# Side-chain replacements in a nanobody designed against LolB

The target was the outer-membrane lipoprotein LolB of Moraxella lincolnii.

Target sequence: MALSAVLSASWLVGCQSTPNTTASNMPAQTVSDIKASEIKASEITASDMTPLTPIKPDKFALLGKIGMVNTSNNQAGSAFYAWGQEQDRFTIELQGALGLGLTTITYNGSTAMLKNARIGTMTAPTPEALLLQATNWQAPISHLPYWLSGSPAPSDTTQHQDEHGRLTQAVNGEWTAHFTYPNDVKHHHDTRLDGYPYALPNQITATHANGSKLTMSIRHQ

Starting nanobody, numbered sequentially along the chain: QVQLVESGGGLVQPGGSLRLSCVASGFTFRIYTMNWFRQAPGKEREFVAGVTGGFGSTYYADSVKGRFTVSRDDAKNTVYLQMNSLKPEDTGVYYCKREDEPSGDDLWGQGTQVTVSS

This is the structural model for those sequences.
């Protein structure tokens, strides 16, 4: 049979993953990447937007669902989560969709601890080290307080914003975070985080270059 | 001024009931797990009951399960311990504790005395 699938090999259509690295940033054919480039108004407008400053709320409490795909160990799973944060201190509670019991993860700024009735207690110097120890997975735990609050995290290297100035994408290392917001702008000014300057997303998706993925729905309390 | 203040202790006959309260101040109460411990004379403090800040899950020592109920009211920054069917073995000082694991910086109240005797 003819390889009609060869036409589907135009997975270059999925070049959305390449637009960030896009040849369109190839203004190299002119001094455009230097100084004398002819930039369209829309590109100038996008490049002229002021990057958001990393700002984490002093405290917050979230409920939602978390979904994970870890390609390094071929595991996937989901859970309900509750996240309580005060400064650098947090408590995360995870309860599996199948009712497998409560897992509690705490971090006090210097030590992370995981507790679960079946596996007992584990400790590590950082939440990232704890996650690696418990699941053999590296994930951007220290970035999540910022991303969950609609902020870039410290050391994020790239940001995109929508026409309303809301963060829509942030890149840190091999992780790319995408941010989704409620459609009703008036409900965006919920008073639960009065004085916080950024719009609050209702979902984030973080994707690693290796295909691993973290999706979190977000309901502020 | 981070503190926990217990109240509601007293003298009660076996089979009686008491309700303890612990009012928190100076921190974001709703995100912390709150525990009750007790200490009988000459013994170490022992866990009694706890309630998590996130889902509100509750835990009980086997010795009190079915008789005691822990609850919280986040609007009032207060955790409660309803103690029913009290026994002389329940006598002791009851402490409210903010769980601060894994640190050693646990926050304790001053305690409230519960005495169960005829």
């Amino acid at each position: 049979m003819a390889l009609s699938a060869v036409l589907s090999a135009s997975w270059l259509v999925g070049c959305q993953s390449t637009p960030n690295t896009t040849a369109s940033n190839m203004p190299a054919q002119t001094v455009s990447d230097i100084k004398a480039s002819e930039i369209k108004a829309s590109e100038i407008t996008a490049s002229d937007m002021t990057p958001l400053t990393p700002i984490k709320p002093d405290k917050f409490a979230l409920l939602g669902k978390i979904g994970m795909v870890n390609t390094s160990n071929n595991q996937a799973g989901s859970a309900f989560y509750a996240w309580g944060q005060e400064q650098d201190r947090f408590t995360i509670e995870l309860q599996g969709a199948l009712g497998l019991g409560l897992t509690t993860i705490t971090y006090n700024g210097s030590t992370a601890m995981l507790k679960n009735a079946r596996i007992g207690t584990m400790t590590a110097p950082t939440p990232e080290a704890l996650l690696l120890q418990a699941t053999n997975w590296q994930a951007p735990i220290s970035h999540l307080p910022y991303w969950l609050s609609g902020s870039p995290a410290p050391s994020d290297t790239t940001q995109h914003q929508d026409e309303h100035g809301r963060l829509t994408q942030a890149v840190n290392g091999e992780w790319t975070a995408h941010f989704t917001y409620p459609n009703d702008v008036k409900h965006h000014h919920d008073t639960r985080l009065d004085g916080y300057p950024y719009a609050l997303p209702n979902q984030i998706t973080a994707t690693h270059a290796n295909g691993s993925k973290l999706t979190m729905s977000i309901r502020h309390q | 001024q981070v503190q926990l203040v217990e109240s509601g202790g007293g003298l009660v006959q076996p089979g009686g009931s008491l309700r303890l309260s612990c009012v928190a101040s100076g921190f974001t109460f709703r995100i912390y797990t709150m525990n009750w411990f007790r200490q009988a004379p000459g013994k170490e403090r022992e866990f009694v009951a706890g309630v998590t800040g996130g889902f509100g899950s509750t835990y009980y020592a086997d010795s009190v399960k079915g008789r005691f109920t822990v609850s919280r009211d986040d609007a009032k920054n207060t955790v409660y311990l309803q103690m029913n069917s009290l026994k002389p073995e329940d006598t002791g000082v009851y402490y409210c504790k903010r769980e601060d694991e894994p640190s050693g910086d646990d926050l304790w109240g001053q305690g409230t005395q519960v005495t169960v005797s005829s």

Every structure and outcome described here was computed, and none was measured.

## Step 1. Asp100Tyr

Asp100Tyr, in the binder's CDR3, improved the modelled interface, and the variant became the incumbent, or best design so far. The aspartate had formed a salt bridge with LolB Arg89. Tyrosine lay against the target's Arg89, Thr106 and Asn108 and hydrogen-bonded to the backbone of Phe90 and Tyr107. In this background, the broader contact probably outweighed the lost charge pair.

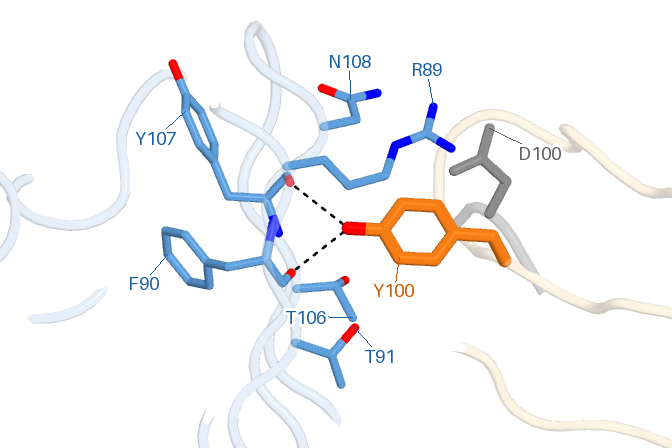
Asp100Tyr near LolB Arg89, Phe90, Thr106, Tyr107 and Asn108, with the old side chain gray, the new one orange and target residues blue. Dashes in these pictures mark polar contacts in a single prediction; the discussion ignores those that don't recur across predictions.

## Step 2. Glu101Met

Glu101Met, in CDR3, was predicted to bind worse and was discarded. Methionine kept the backbone hydrogen bond to LolB Thr106 and the contact with Met113, but lost the salt bridge to Lys115. Added packing against the threonine apparently did not repay that loss.

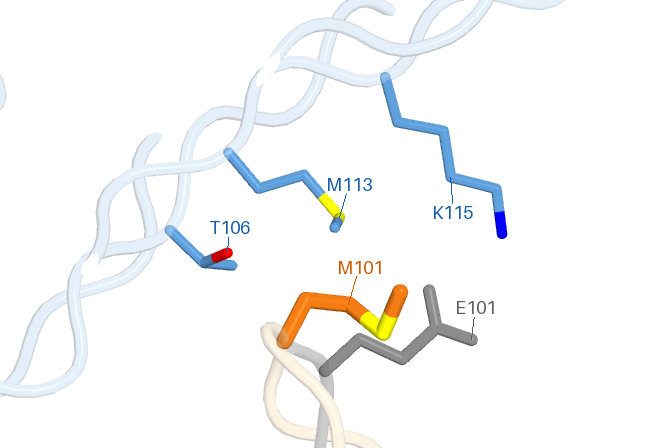
Glu101Met beside LolB Thr106, Met113 and Lys115.

## Step 3. Tyr59Leu

With Tyr59Leu, in CDR2, the modelled interface deteriorated, so the incumbent stood. Tyrosine had only grazed LolB Leu102, and the shorter leucine made no lasting contact. So small a change in contacts did not fully explain the result.

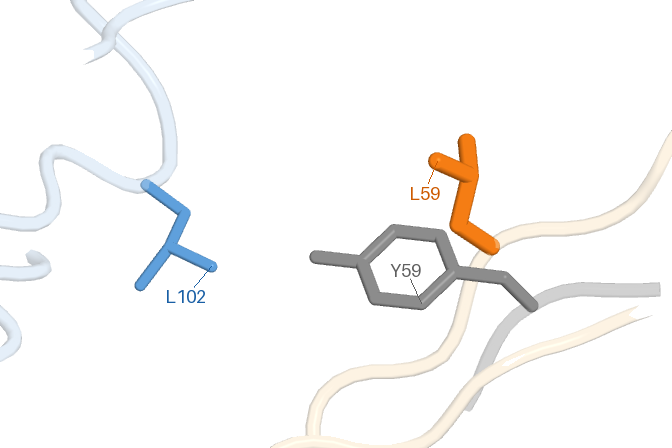
Tyr59Leu near LolB Leu102.

## Step 4. Asp105His

Asp105His, in CDR3, gave a predicted loss and was dropped. The aspartate had paired with LolB Arg89, whereas histidine, lacking a negative charge, found no steady partner. Binder residues Phe55, Glu101 and Pro102 also each lost a contact, suggesting that the salt bridge had helped to position the nanobody.

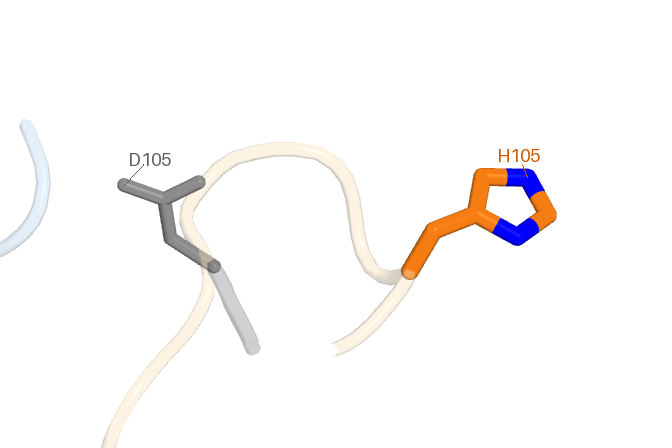
Asp105His, with the old binder laid onto the new pose and no target residue close enough to be drawn.

## Step 5. Ser103Gly

Ser103Gly, in CDR3, was predicted to bind far worse and was not kept. Serine had merely brushed LolB Asn108, yet the variant could not be placed confidently on the target. Contacts did not account for this; glycine may have made the loop too flexible.

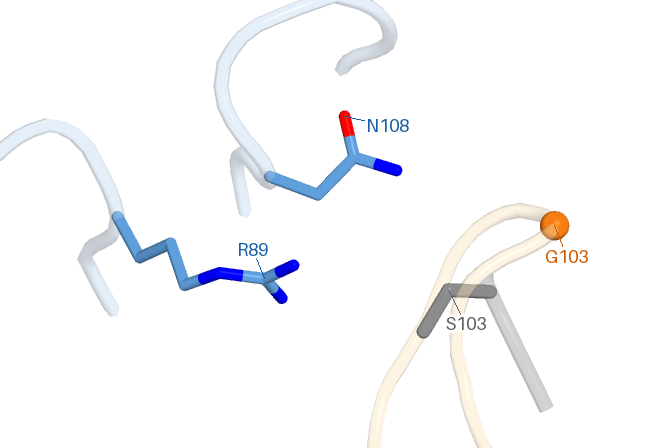
Ser103Gly near LolB Arg89 and Asn108.

## Step 6. Thr28Asn, Tyr32Trp and Thr52Arg

Thr28Asn and Tyr32Trp in CDR1, together with Thr52Arg in CDR2, brought a large predicted loss, and all were discarded. The original residues had each made hydrogen bonds: Thr28 to LolB Glu86, Tyr32 to LolB Glu86 and Arg89, and Thr52 to LolB Glu93. The variant had no reliable binding arrangement, and no single replacement could be blamed.

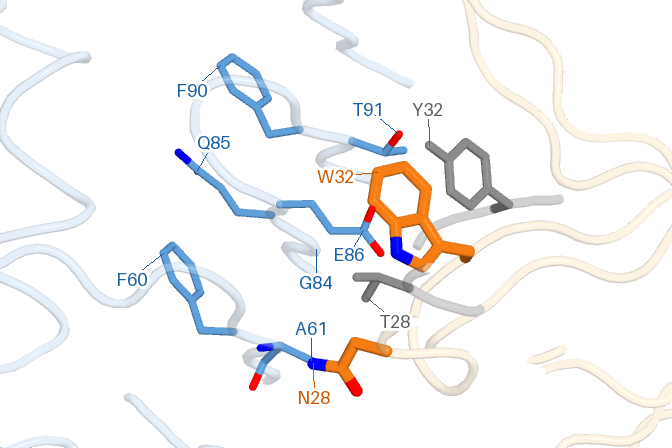
Tyr32Trp and Thr28Asn near LolB Phe60, Gly84, Gln85, Glu86 and Phe90.

## Step 7. Thr52Leu

Under Thr52Leu, in CDR2, the modelled interface deteriorated sharply, and the incumbent remained. Threonine had touched and hydrogen-bonded to LolB Glu93; with leucine, the position of the whole binder became uncertain. A bulkier side chain without a hydroxyl probably fitted poorly beside that carboxylate.

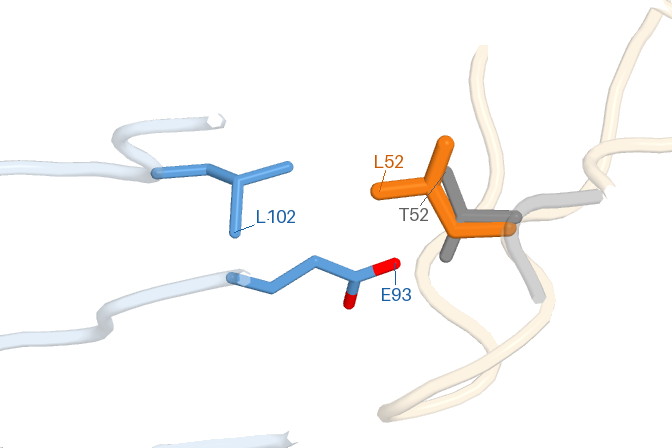
Thr52Leu beside LolB Glu93 and Leu102.

## Step 8. Phe55Glu and Tyr100Glu

Phe55Glu in CDR2, combined with Tyr100Glu in CDR3, was predicted to bind much more weakly and was rejected. Phe55 had rested on a broad LolB patch comprising Phe80, Tyr81, Ala82, Glu93, Leu94, Gln95 and Leu102, while Tyr100 had lain against the target's Arg89, Thr106 and Asn108. No dependable complex emerged. A carboxylate plausibly suited the partly hydrophobic patch badly, although the two effects were not separated.

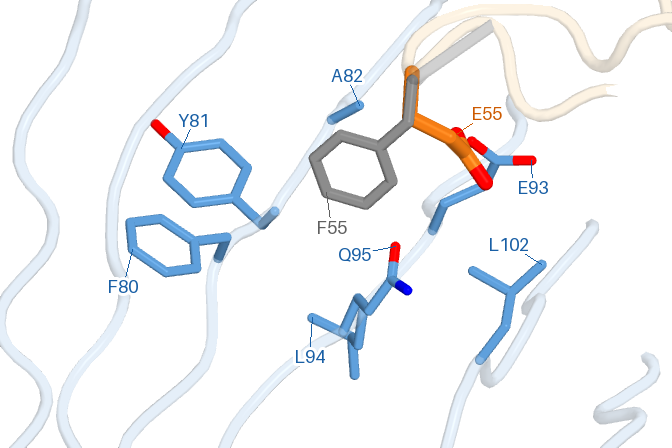
Phe55Glu near LolB Phe80, Tyr81, Ala82, Glu93 and Leu102, with the variant laid onto the earlier design's pose.

## Step 9. Pro102Arg

Pro102Arg, in CDR3, was predicted to bind more weakly and was set aside. Proline had nestled against LolB Asn108, Thr111 and Met113, but arginine held no consistent contact. The binder's Glu101 gained a salt bridge to LolB Arg89 while losing its backbone bond to Thr106, and binder residues Phe55 and Tyr100 lost some packing. A flexible, charged side chain seemed ill suited to this uncharged surface.

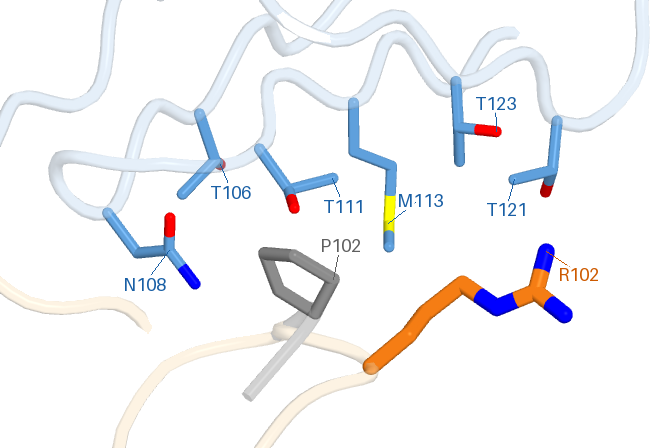
Pro102Arg near LolB Asn108, Thr111, Met113 and Thr123.

## Step 10. Thr28Tyr and Glu101Met

Thr28Tyr in CDR1, paired with Glu101Met in CDR3, gave a predicted gain, and both entered the incumbent. Tyrosine gave up threonine's side-chain hydrogen bond to LolB Glu86 but kept the backbone bond and extended its packing to the target's Phe60. Methionine again forfeited the salt bridge to LolB Lys115. Elsewhere, Tyr100 newly touched LolB Phe90, and Asp105 added packing with LolB Arg89. Since Glu101Met alone had been unfavorable in the same background, the gain probably came from Tyr28.

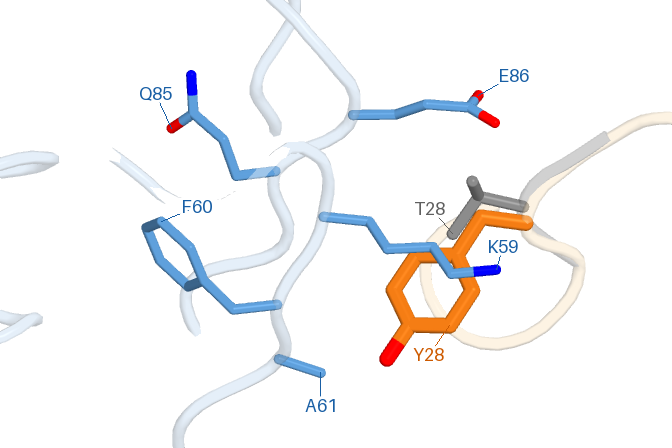
Thr28Tyr beside LolB Lys59, Phe60, Gln85 and Glu86.

## Step 11. Gly53Asp

A large predicted loss followed Gly53Asp, in CDR2, and the incumbent was retained. Glycine had made marginal contact with LolB Glu93, and the variant could not be docked with confidence. Aspartate may have repelled that glutamate or crowded the loop.

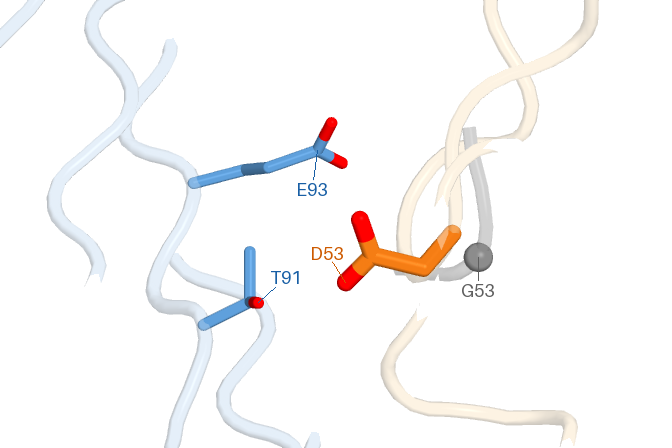
Gly53Asp near LolB Thr91 and Glu93.

## Step 12. Ile31Leu

Ile31Leu, in CDR1, was predicted to bind more tightly and was carried forward. Isoleucine had touched LolB Gly84, Gln85 and Glu86. Leucine kept the first of these, reached the target's Arg89, Phe90 and Thr91, and formed a backbone hydrogen bond to Thr91. The binder's Tyr28 and Tyr32 exchanged their bonds to LolB Glu86 for bonds to its Ala61 backbone and Arg89, respectively. The different branching apparently let CDR1 settle better against the target's strands.

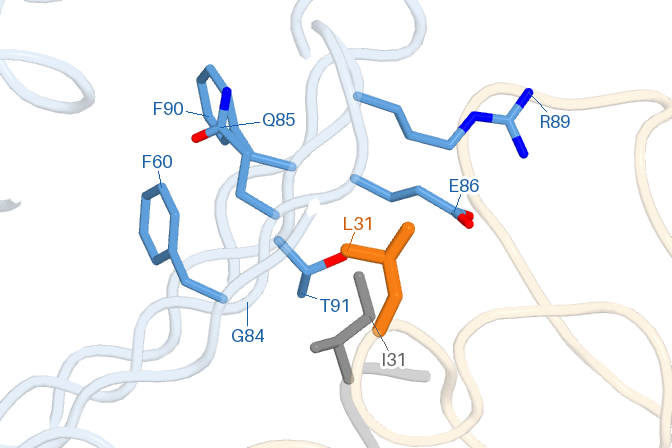
Ile31Leu among LolB Gly84, Gln85, Glu86, Arg89, Phe90 and Thr91.

## Step 13. Tyr100Asp

The CDR3 reversion Tyr100Asp left predicted binding essentially unchanged, so the incumbent kept its tyrosine. Aspartate preserved none of the ring's contacts, and Tyr28 and Leu31 lost some of theirs. New interactions, including a salt bridge from the binder's Glu99 to LolB Lys115, may have compensated. The advantage of Tyr100 thus appeared to depend on its surroundings.

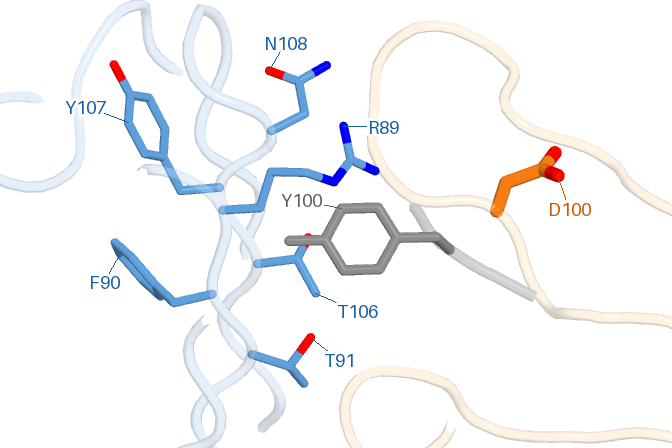
Tyr100Asp near LolB Arg89, Phe90, Thr106, Tyr107 and Asn108.

## Step 14. Met101Gln, Pro102Trp and Asp105Glu

With Met101Gln, Pro102Trp and Asp105Glu, all in CDR3, the modelled interface improved, and the incumbent took all three. Glutamine's amide offered bonding that methionine could not: the residue now hydrogen-bonded to LolB Thr106, Asn108, Thr111 and Lys115 while still touching Met113. Tryptophan left proline's contacts with LolB Asn108 and Thr111 to lie against Met113 and Thr123. Glutamate preserved the salt bridge to LolB Arg89 and added a hydrogen bond to Asn108. The richer polar network may have outweighed two hydrogen bonds lost in CDR1, but no replacement could be credited individually.

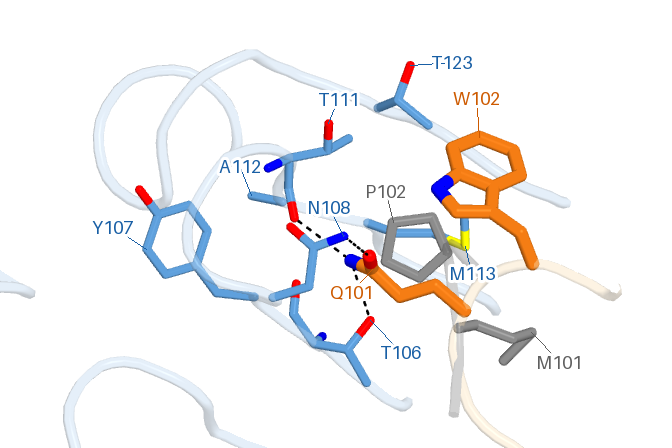
Met101Gln and Pro102Trp near LolB Thr106, Asn108, Thr111, Met113 and Thr123.

## Step 15. Glu99Met

Glu99Met, in CDR3, was predicted to bind far worse and was discarded. Glutamate had only skimmed LolB Lys115, and methionine made no persistent contact. The binder's Tyr32 regained its bond to LolB Arg89, but Gln101 lost its hold on the target's Asn108 and Thr106 backbone. Glu99 may therefore have acted indirectly, by supporting the loop's shape.

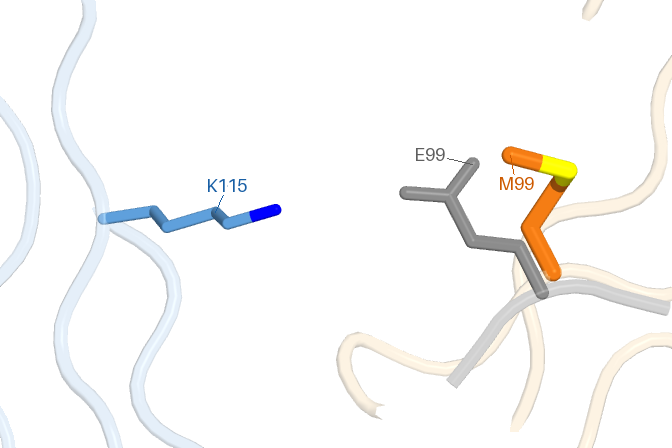
Glu99Met near LolB Lys115.

## The final design

The best design came from step 14 and carried Thr28Tyr, Ile31Leu, Asp100Tyr, Glu101Gln, Pro102Trp and Asp105Glu. It was predicted to bind far better than the starting nanobody, with a confidently modelled interface.

Final sequence: QVQLVESGGGLVQPGGSLRLSCVASGFYFRLYTMNWFRQAPGKEREFVAGVTGGFGSTYYADSVKGRFTVSRDDAKNTVYLQMNSLKPEDTGVYYCKREYQWSGEDLWGQGTQVTVSS

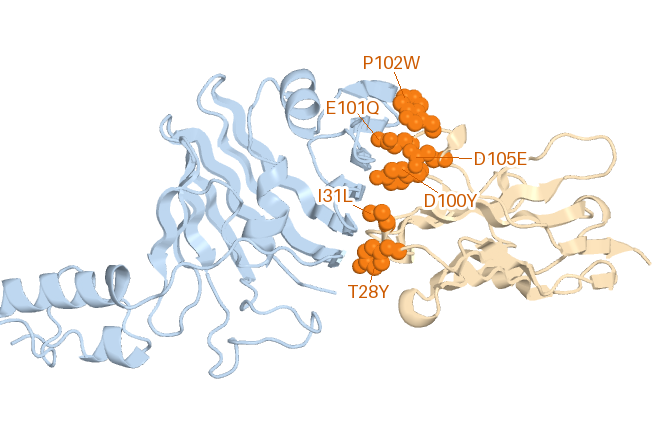
The whole final complex, with LolB pale blue, the binder pale orange and side chains that differ from the start shown as orange spheres.

## What LolB wants from a binder

The predictions favored a binder that engaged the target's strands with all three loops. In CDR1, they favored an aromatic residue at 28, against LolB Lys59 and Phe60, and leucine at 31, reaching LolB Arg89 and Phe90. In CDR2, they favored a small hydrogen-bonding threonine at 52 and glycines at 53 and 54 beside LolB Glu93, with an aromatic ring at 55 covering the patch around the target's Phe80 and Leu102.

In CDR3, the favored combination placed a polar glutamine at 101 near LolB Thr106 and Asn108, an uncharged ring at 102 against LolB Met113, and an acidic residue at 105 opposite LolB Arg89. Tyrosine at 100 contacted the target widely, although its benefit depended on context.

The predictions disfavored extra bulk or negative charge beside LolB Glu93, arginine at binder position 102, loss of the acid at 105, and exchanging both rings at 55 and 100 for glutamate. They also argued for keeping the binder's Tyr59, Glu99 and Ser103, each of which made little contact yet proved costly to replace in the models.